Design review of a minibinder against Folsomia candida integrin alpha-L

The starting design was a 64-residue, three-helix minibinder that rested its first and third helices against integrin alpha-L from Folsomia candida, or possibly one domain of it. Every structure and binding outcome described here was computed, not measured.

Target sequence: MAQFKTISIKFTHWPHLFFKWKDTASKLLIYSKSIKKCATTLTIGEKAAEENPSIAALFLLAYLIRPKSKKTSLLGSVESFIMVNSEPKYNEFLDNKLDLYPQVYLVGSKESLIFEDFLVIFKRKIVKCTSVMEAVDLAFKSFYVFNIEFPTTCYGAWQFLDYVIYKMKPICPVMSSVKELAAFVQ

Starting design: MTRFEEFIEWLEGGASDVLKDLVEKLREKYEKALRDDANNGDSSAFDELFDIFLALLKKIYEEQ

Predicted starting complex, target first:
């Protein structure tokens, strides 16, 4: 059976994404409350969301934007964007071939937003990062470097980050729901 | 234009001279991976591209 290669990466600093995302995340939390799409629906504790708004906003992002695929629930869309397990289930994840696209995988508690591992899993590689933002940044750039389409289950979440934070030249038309959400937070 | 070319263009808009050297190496490995995949789908070219990509990211973060 083919083995997955684990690579530990220590990035020393993430100021660019953190600064850009921090302001957007705060506005996303305010907006989500105004339309009654609360973090607690995603099992994120209210105190945890208040203490970690940048992380909470990432989970909310996939919830706030309807998935491109009509077969995927909004909660399923959130899981496909950033997967969370309380214990490392690497063998199950790897055996089910969930590495077809750069997948952010956090080991820890979504309720508290406290994590002990931050992984990006792609093409039989497991890259250990040091933060959620590092994992998201690595995954985002991997879509581009390896010329991979954003998955339809969480397409809008990735496209929102692209449109608002990264501002790459558009390759595909920007979803109207992405533009609408961006208008509230720009 | 491909997602790779968009990433390179985006990165080069703000890259230092040191980063530009790593970007050129990344482009070379990407082009090699495309040639090798067209020939027989060789996964070793993917591994080389991935290694250079990670080295580039480490350098970017060090310079921030």
């Amino acid at each position: 059976m083919a083995q997955f290669k684990t690579i530990s990466i220590k990035f020393t600093h993430w100021p660019h994404l953190f600064f850009k995302w921090k302001d957007t995340a705060s506005k996303l939390l305010i907006y989500s409350k105004s339309i009654k799409k609360c973090a607690t629906t995603l099992t994120i504790g209210e105190k945890a969301a208040e203490e970690n708004p940048s992380i909470a906003a990432l989970f909310l992002l996939a919830y706030l934007i309807r998935p491109k695929s009509k077969k995927t629930s909004l909660l399923g869309s959130v899981e496909s964007f950033i997967m969370v397990n309380s214990e490392p289930k690497y063998n199950e994840f790897l055996d089910n071939k969930l590495d077809l696209y750069p997948q952010v995988y956090l080991v820890g508690s979504k309720e508290s937003l406290i994590f002990e591992d931050f992984l990006v899993i792609f093409k039989r590689k497991i890259v250990k990062c040091t933060s959620v933002m590092e994992a998201v940044d690595l995954a985002f750039k991997s879509f581009y470097v390896f010329n991979i389409e954003f998955p339809t289950t969480c397409y809008g979440a990735w496209q929102f980050l692209d449109y608002v934070i990264y501002k790459m030249k558009p390759i595909c038309p920007v979803m109207s729901s992405v533009k609408e959400l961006a208008a509230f937070v720009q | 234009m491909t997602r790779f070319e968009e990433f390179i263009e985006w990165l080069e808009g703000g890259a230092s001279d040191v980063l530009k050297d790593l970007v050129e190496k990344l482009r070379e490995k990407y082009e090699k991976a495309l040639r090798d995949d067209a020939n027989n789908g060789d996964s070793s070219a993917f591994d080389e591209l991935f290694d250079i990509f990670l080295a580039l990211l480490k350098k970017i973060y060090e310079e921030q």

On helix 1, R3, F4, E6 and F7 gathered around target Y144, while W10 reached target Y166 and M168. Helix 3 laid F46, L49, F50 and F53 around target F146, paired D47 with target K125, and ran on to target F11 and D137, which met binder Y61. Each step mutated the best design so far, called the reference, and was judged against it.

1. W10R/Y61D put charges in place of two aromatics. W10 had touched target K141, Y166 and M168, and Y61 had lain against target F11 and W14 while hydrogen-bonding to D137. The variant showed essentially unchanged predicted binding and was not kept. R10 preserved the hydrogen bond to the target Y166 backbone, and D61 bonded to target T12 and H13. These polar contacts may have offset the lost ring packing.

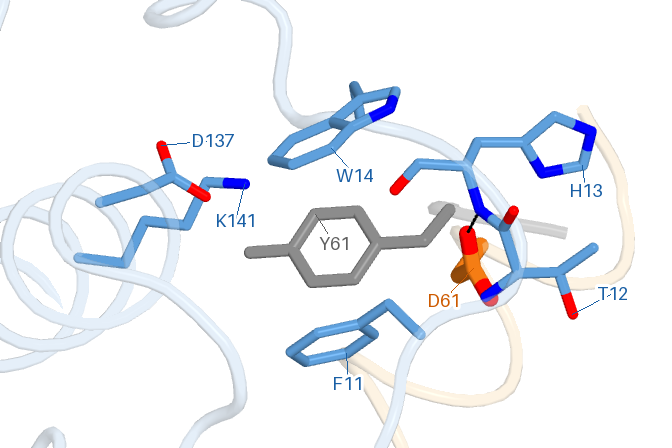
Y61D beside target F11, T12, H13 and D137, with the old side chain gray, the new one orange and target residues blue. In every panel, a dashed line is a polar contact in that particular model; the description keeps to bonds found in a majority of the models.

2. T2H/Q64Y altered both ends of the binder, where T2 had grazed target N147 and I171, and Q64 target H13, P15 and H16. The pair was predicted to be detrimental to binding. H2 met target I171, and Y64 engaged target H13, P15 and H16. However, W10 lost its packing against target Y166 and F50 left target I7, which perhaps outweighed gains at the edges.

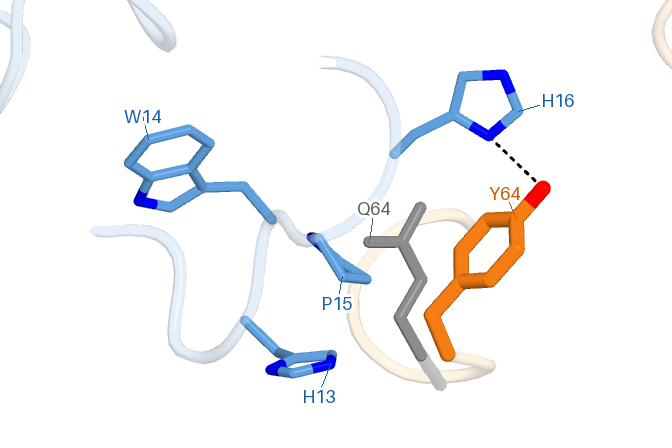
Q64Y with target H13, W14, P15 and H16.

3. E6R/F50L/Q64N reversed a charge beside target Y144, K169 and I171, shrank a ring touching target I7, K125, V127 and F146, and shortened the loosely engaged last residue. Carrying these mutations, the binder was expected to attach about as firmly, and the reference stood. R6 kept its neighbours and bonded to the target K169 backbone, L50 lost only target V127, and N64 skimmed target H13. Leucine apparently preserved enough of the hydrophobic contact.

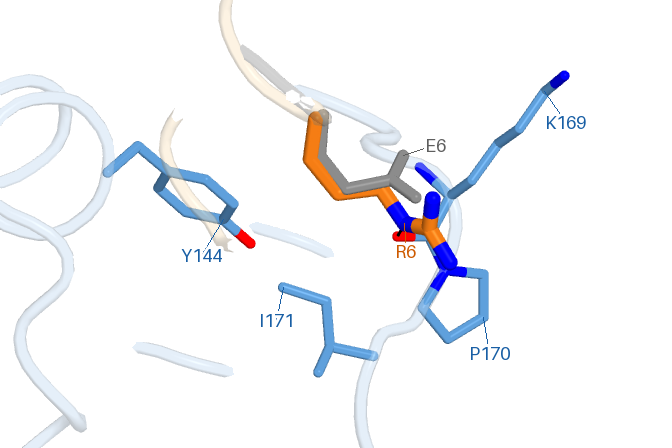
E6R with target Y144, K169, P170 and I171.

4. F4Y/E9D/L57F changed F4, which had met target Y144 and V145, E9, which had brushed target K169, and L57, which had touched target F11 and K141. In the model, the set seemed to diminish affinity. Y4 behaved like F4, D9 made no lasting contact, and F57 spread onto target D137 and L138. Meanwhile W10 let go of target Y166, so the added bulk may have disturbed the seating of helix 1.

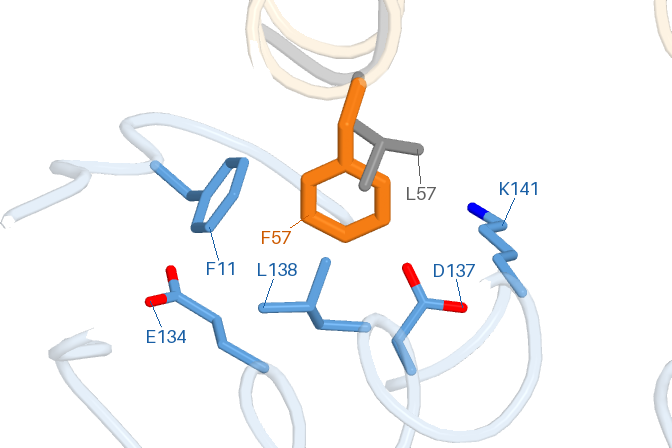
L57F among target F11, D137, L138 and K141.

5. A33Y/K58V enlarged a helix 2 alanine that had made no stable contact and trimmed a lysine lying against target F11. Predicted affinity improved greatly, and this variant became the reference. Y33 reached target F146, V58 only skimmed target I9 and F11, and L57 moved from target F11 to L138. Covering more of the target's F146 ring from helix 2 was a plausible cause, although neither mutation was tested alone.

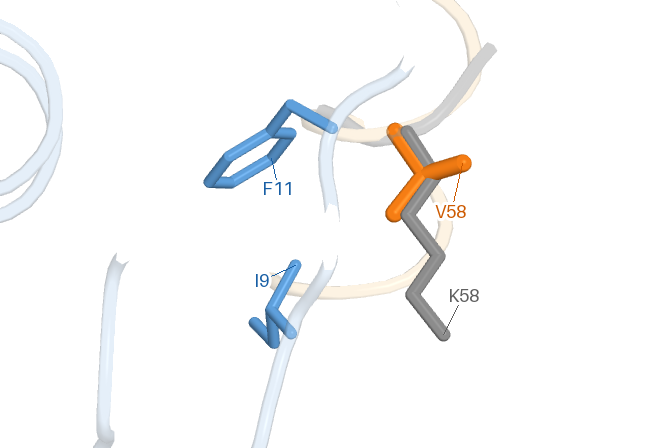
K58V beside target I9 and F11.

6. E6H/F50V/E62F replaced E6, next to target Y144, K169 and I171, F50, against target I7, K125, V127 and F146, and E62, loosely near target T12 and H13. The variant showed poorer predicted binding. H6 bonded to the target K169 backbone and F62 met target H13, but V50 reached neither target I7 nor V127. Valine may have been too short where leucine had sufficed in step 3.

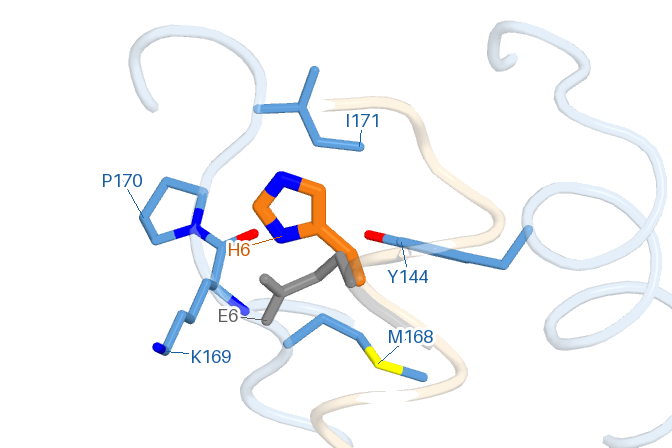
E6H with target Y144, M168, K169 and I171.

7. L26F/G41N enlarged two marginal residues, L26 near target V145 and the loop glycine near target K123. Relative to the reference, the pair was predicted to be strongly detrimental. F26 settled against target V145, N41 held no contact, and W10 lost both its packing and its hydrogen bond with target Y166. The local contacts did not explain so large a drop; strain within the binder was one possibility.

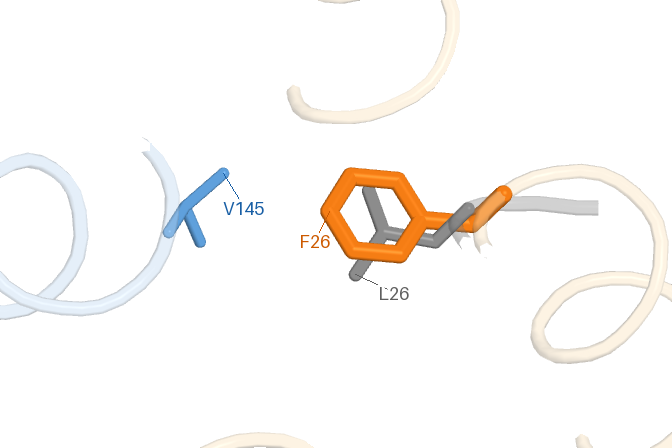
L26F beside target V145.

8. T2P/E62S changed T2, in faint contact with target N147 and I171, and E62, similarly placed by target T12 and H13. With these mutations, the binder was expected to attach less firmly. Both new residues stayed peripheral. Y33 gained a hydrogen bond to the target F146 backbone, while Q64 parted from target H16. These shifts offered no clear explanation.

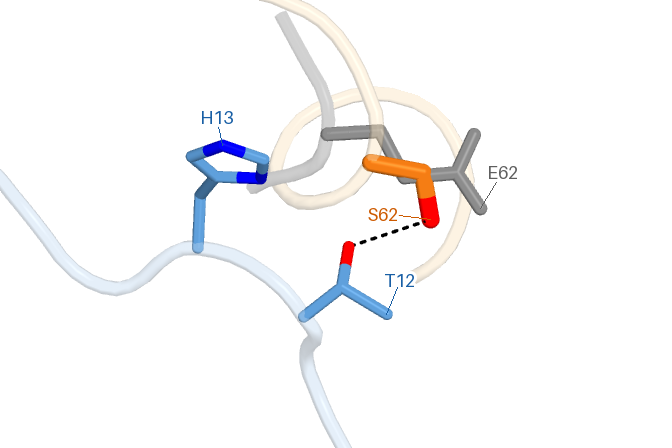
E62S beside target T12 and H13.

9. R3Q/F4M/F46Y altered three well-engaged residues. R3 had lain along target Y144, N147, I148, E149 and I171, F4 had met target Y144 and V145, and F46 had sat among target F122, K123, K125 and F146. The set seemed to diminish computed affinity sharply. The binder could no longer be placed reliably, so no new contacts could be read. Losing the long cation or adding a hydroxyl at a packed site might each have contributed.

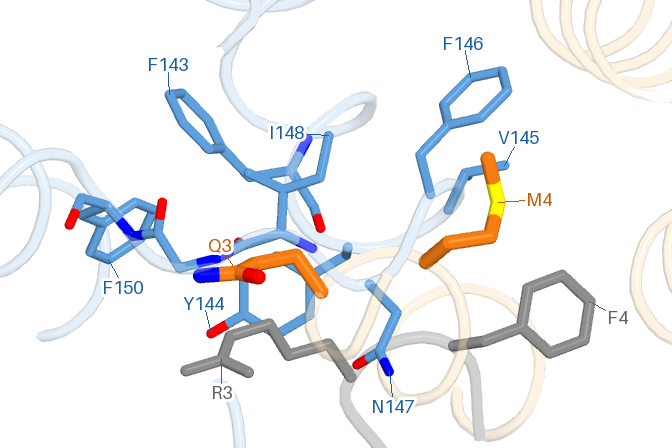
R3Q/F4M near target Y144, V145, N147 and I148, with the variant laid onto the earlier design's pose.

10. Y33A/L56V/Y61S removed the ring touching target F146, shortened a leucine outside the interface, and replaced the tyrosine that had met target F11, P15 and D137. Predicted affinity fell far below the reference. A33 lost contact, and S61 kept target F11 but traded the D137 hydrogen bond for one to the target T12 backbone. Since Y61 had been replaced without net cost in step 1, losing Y33 was a likely contributor, though not an isolated one.

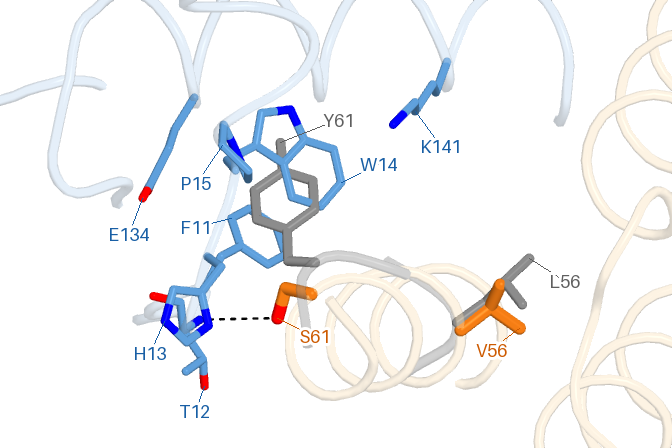
Y61S/L56V with target F11, T12, P15 and K141.

11. R3K/L49Y/L57V changed the arginine beside target Y144 and the N147 loop, a leucine on target V145 and F146, and another on target L138 and K141. The variant showed better predicted binding and became the reference. K3 added target F143, V57 sat against target F11 and L138, and Y49 kept the leucine's partners while hydrogen-bonding to the target V145 backbone. Y33 also bonded to the target F146 backbone. Tyrosine probably suited this patch by covering nonpolar side chains while satisfying backbone polar groups, but the credit could not be divided.

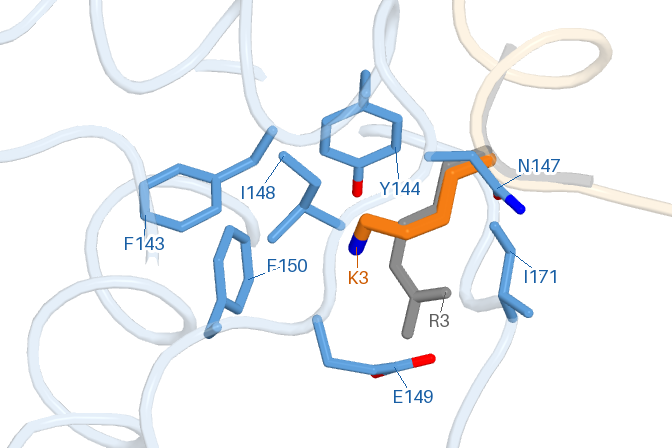
R3K among target F143, Y144, N147 and I148.

12. F7M/V57I replaced the ring lying on target K141, Y144, V145 and M168 and lengthened the valine by target F11 and L138. The pair appeared to lower modelled affinity. M7 gained target F140 but gave up V145 and M168, and I57 added target K141. The backbone hydrogen bond between F4 and target Y144 also disappeared, suggesting that flexible methionine seated helix 1 less well than a flat ring.

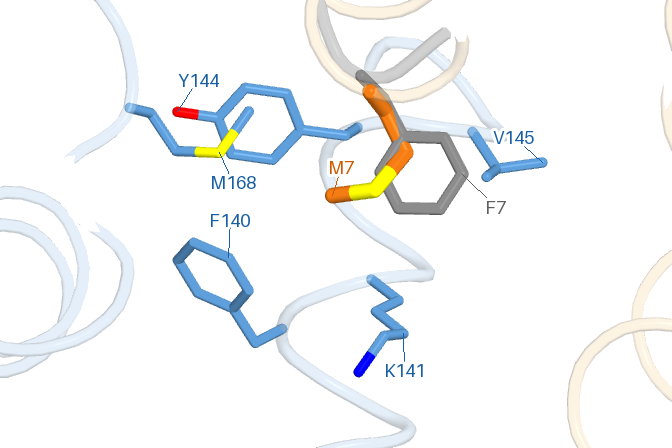
F7M among target F140, K141, Y144, V145 and M168.

13. K3R/D37R/Y61D restored arginine where lysine had touched target F143 and I148, reversed a charge paired with target K123, and removed the ring against target F11, P15, E134 and D137. The combination was predicted to harm binding. R3 missed target F143 and I148, R37 formed no stable contact, and D61 retained only target F11. The broken salt bridge and reduced packing were both plausible costs.

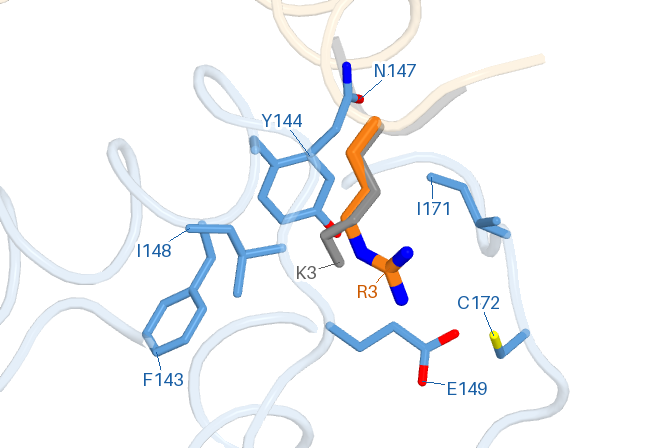
K3R with target F143, Y144, N147 and E149.

14. F53L/Y61V made two aromatics aliphatic. F53 had spanned target L138, K141, S142, V145 and F146, and Y61 had bridged target F11 and D137. So changed, the binder was expected to attach far less firmly. L53 held only target F146, V61 met target L138 instead, and F50 gained target F122 and K123. The binder seemed to have shifted, possibly because leucine could not fill the central site.

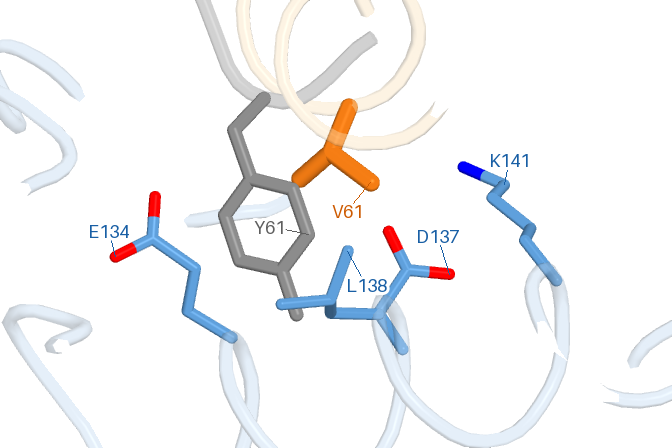
Y61V near target E134, D137, L138 and K141, with the old binder laid onto the new pose.

15. E6R/Y33M replaced the glutamate against target Y144, M168, K169 and I171 and the tyrosine on target F146. Computed affinity declined versus the reference. R6 added a bond to the target P170 backbone but left M168, while M33 touched target F146 without hydrogen-bonding to it. E6R had been tolerated in step 3, which pointed tentatively to the missing tyrosine.

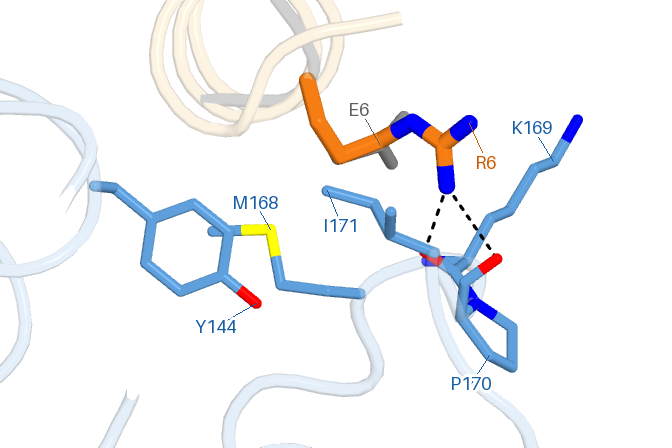
E6R beside target Y144, M168, K169 and P170.

16. T2N/E6R/Y49F changed the threonine grazing target N147 and I171, again replaced the glutamate by target M168, and removed the hydroxyl from the tyrosine bonded to target V145. The variant showed weaker predicted binding. N2 met target N147, and R6 behaved as in step 15. F49 kept its packing but lost the hydrogen bond, and Y33 came away from target F146, hinting that the two tyrosines supported each other.

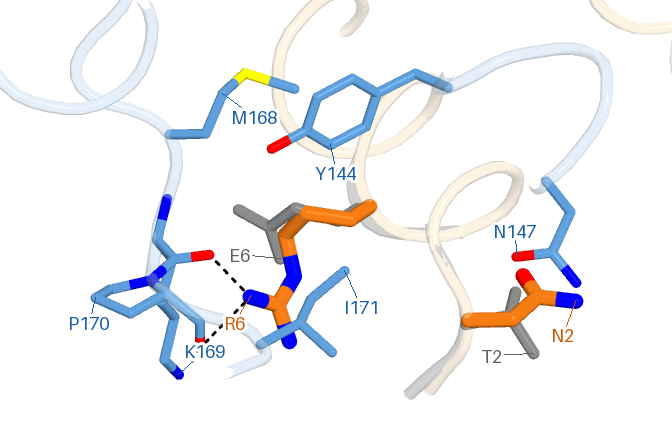
E6R/T2N with target Y144, N147, K169 and I171.

17. K3R/F7Y/Y61D changed the lysine by target F143 and N147, added a hydroxyl to the ring on target Y144 and V145, and replaced the tyrosine bonded to target D137. The set was predicted to be unfavorable for binding. Y7 kept the same partners, and D61 bonded to target T12 and H13 much as in step 1. R3 reached target F150 but lost F143, N147 and I171, which may have loosened helix 1.

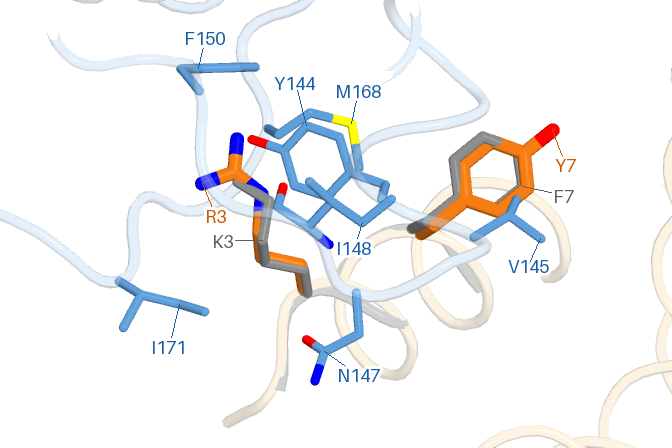
K3R/F7Y with target Y144, V145, I148, F150 and M168.

18. L34Y/Y49N/F53P altered a leucine just reaching target N147, the tyrosine on target V145 and F146, and the central ring extending from there to target L138. With these mutations, the binder was expected to hold much less firmly. No dependable placement emerged. Proline probably disrupted helix 3, since it cannot donate a backbone hydrogen bond, and two interface rings were lost at once.

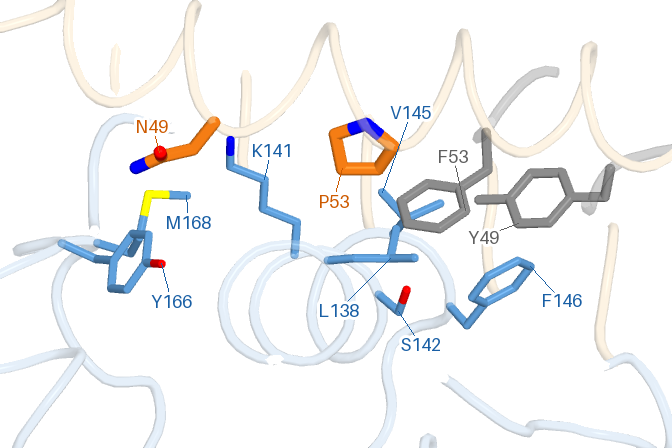
F53P/Y49N with target L138, S142, V145 and F146.

The best design came from step 11. It carried R3K/A33Y/L49Y/L57V/K58V, had a confidently modelled interface, and was predicted to bind far better than the start.

Final design: MTKFEEFIEWLEGGASDVLKDLVEKLREKYEKYLRDDANNGDSSAFDEYFDIFLALVVKIYEEQ

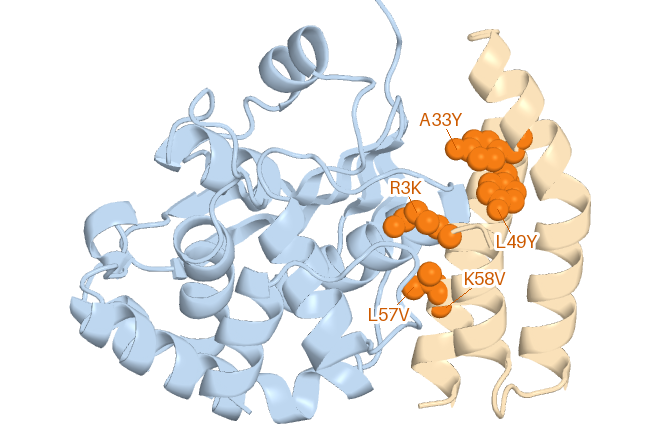
The final complex, with the target pale blue, the binder pale orange and side chains that differ from the start as orange spheres.

Because mutations always came in groups, the preferences at single positions remained inferences. The predictions chiefly favored aromatic cover over target V145 and F146. Binder F46, F50 and the central F53 supplied hydrophobic packing, while Y33 and Y49 combined rings with hydrogen bonds to the target backbone. Alongside them, acidic D37, D42 and D47 paired with target K123, R124 and K125, respectively.

On helix 1, the favored design had lysine at position 3 and phenylalanine at 4 and 7 around target Y144, with E6 and W10 reaching target M168. At the far end of helix 3, small valines at 57 and 58 sufficed. Y61 linked target F11 and D137, although W10R/Y61D had been tolerated in the starting design.

The predictions disfavored combinations that shrank F53 or put proline there, removed either tyrosine at 33 or 49, replaced F7, cut position 50 to valine, enlarged position 57 or reversed the charge of D37. L26F/G41N and R3Q/F4M/F46Y were also very costly, and variants adding contacts at the chain ends brought no predicted gain.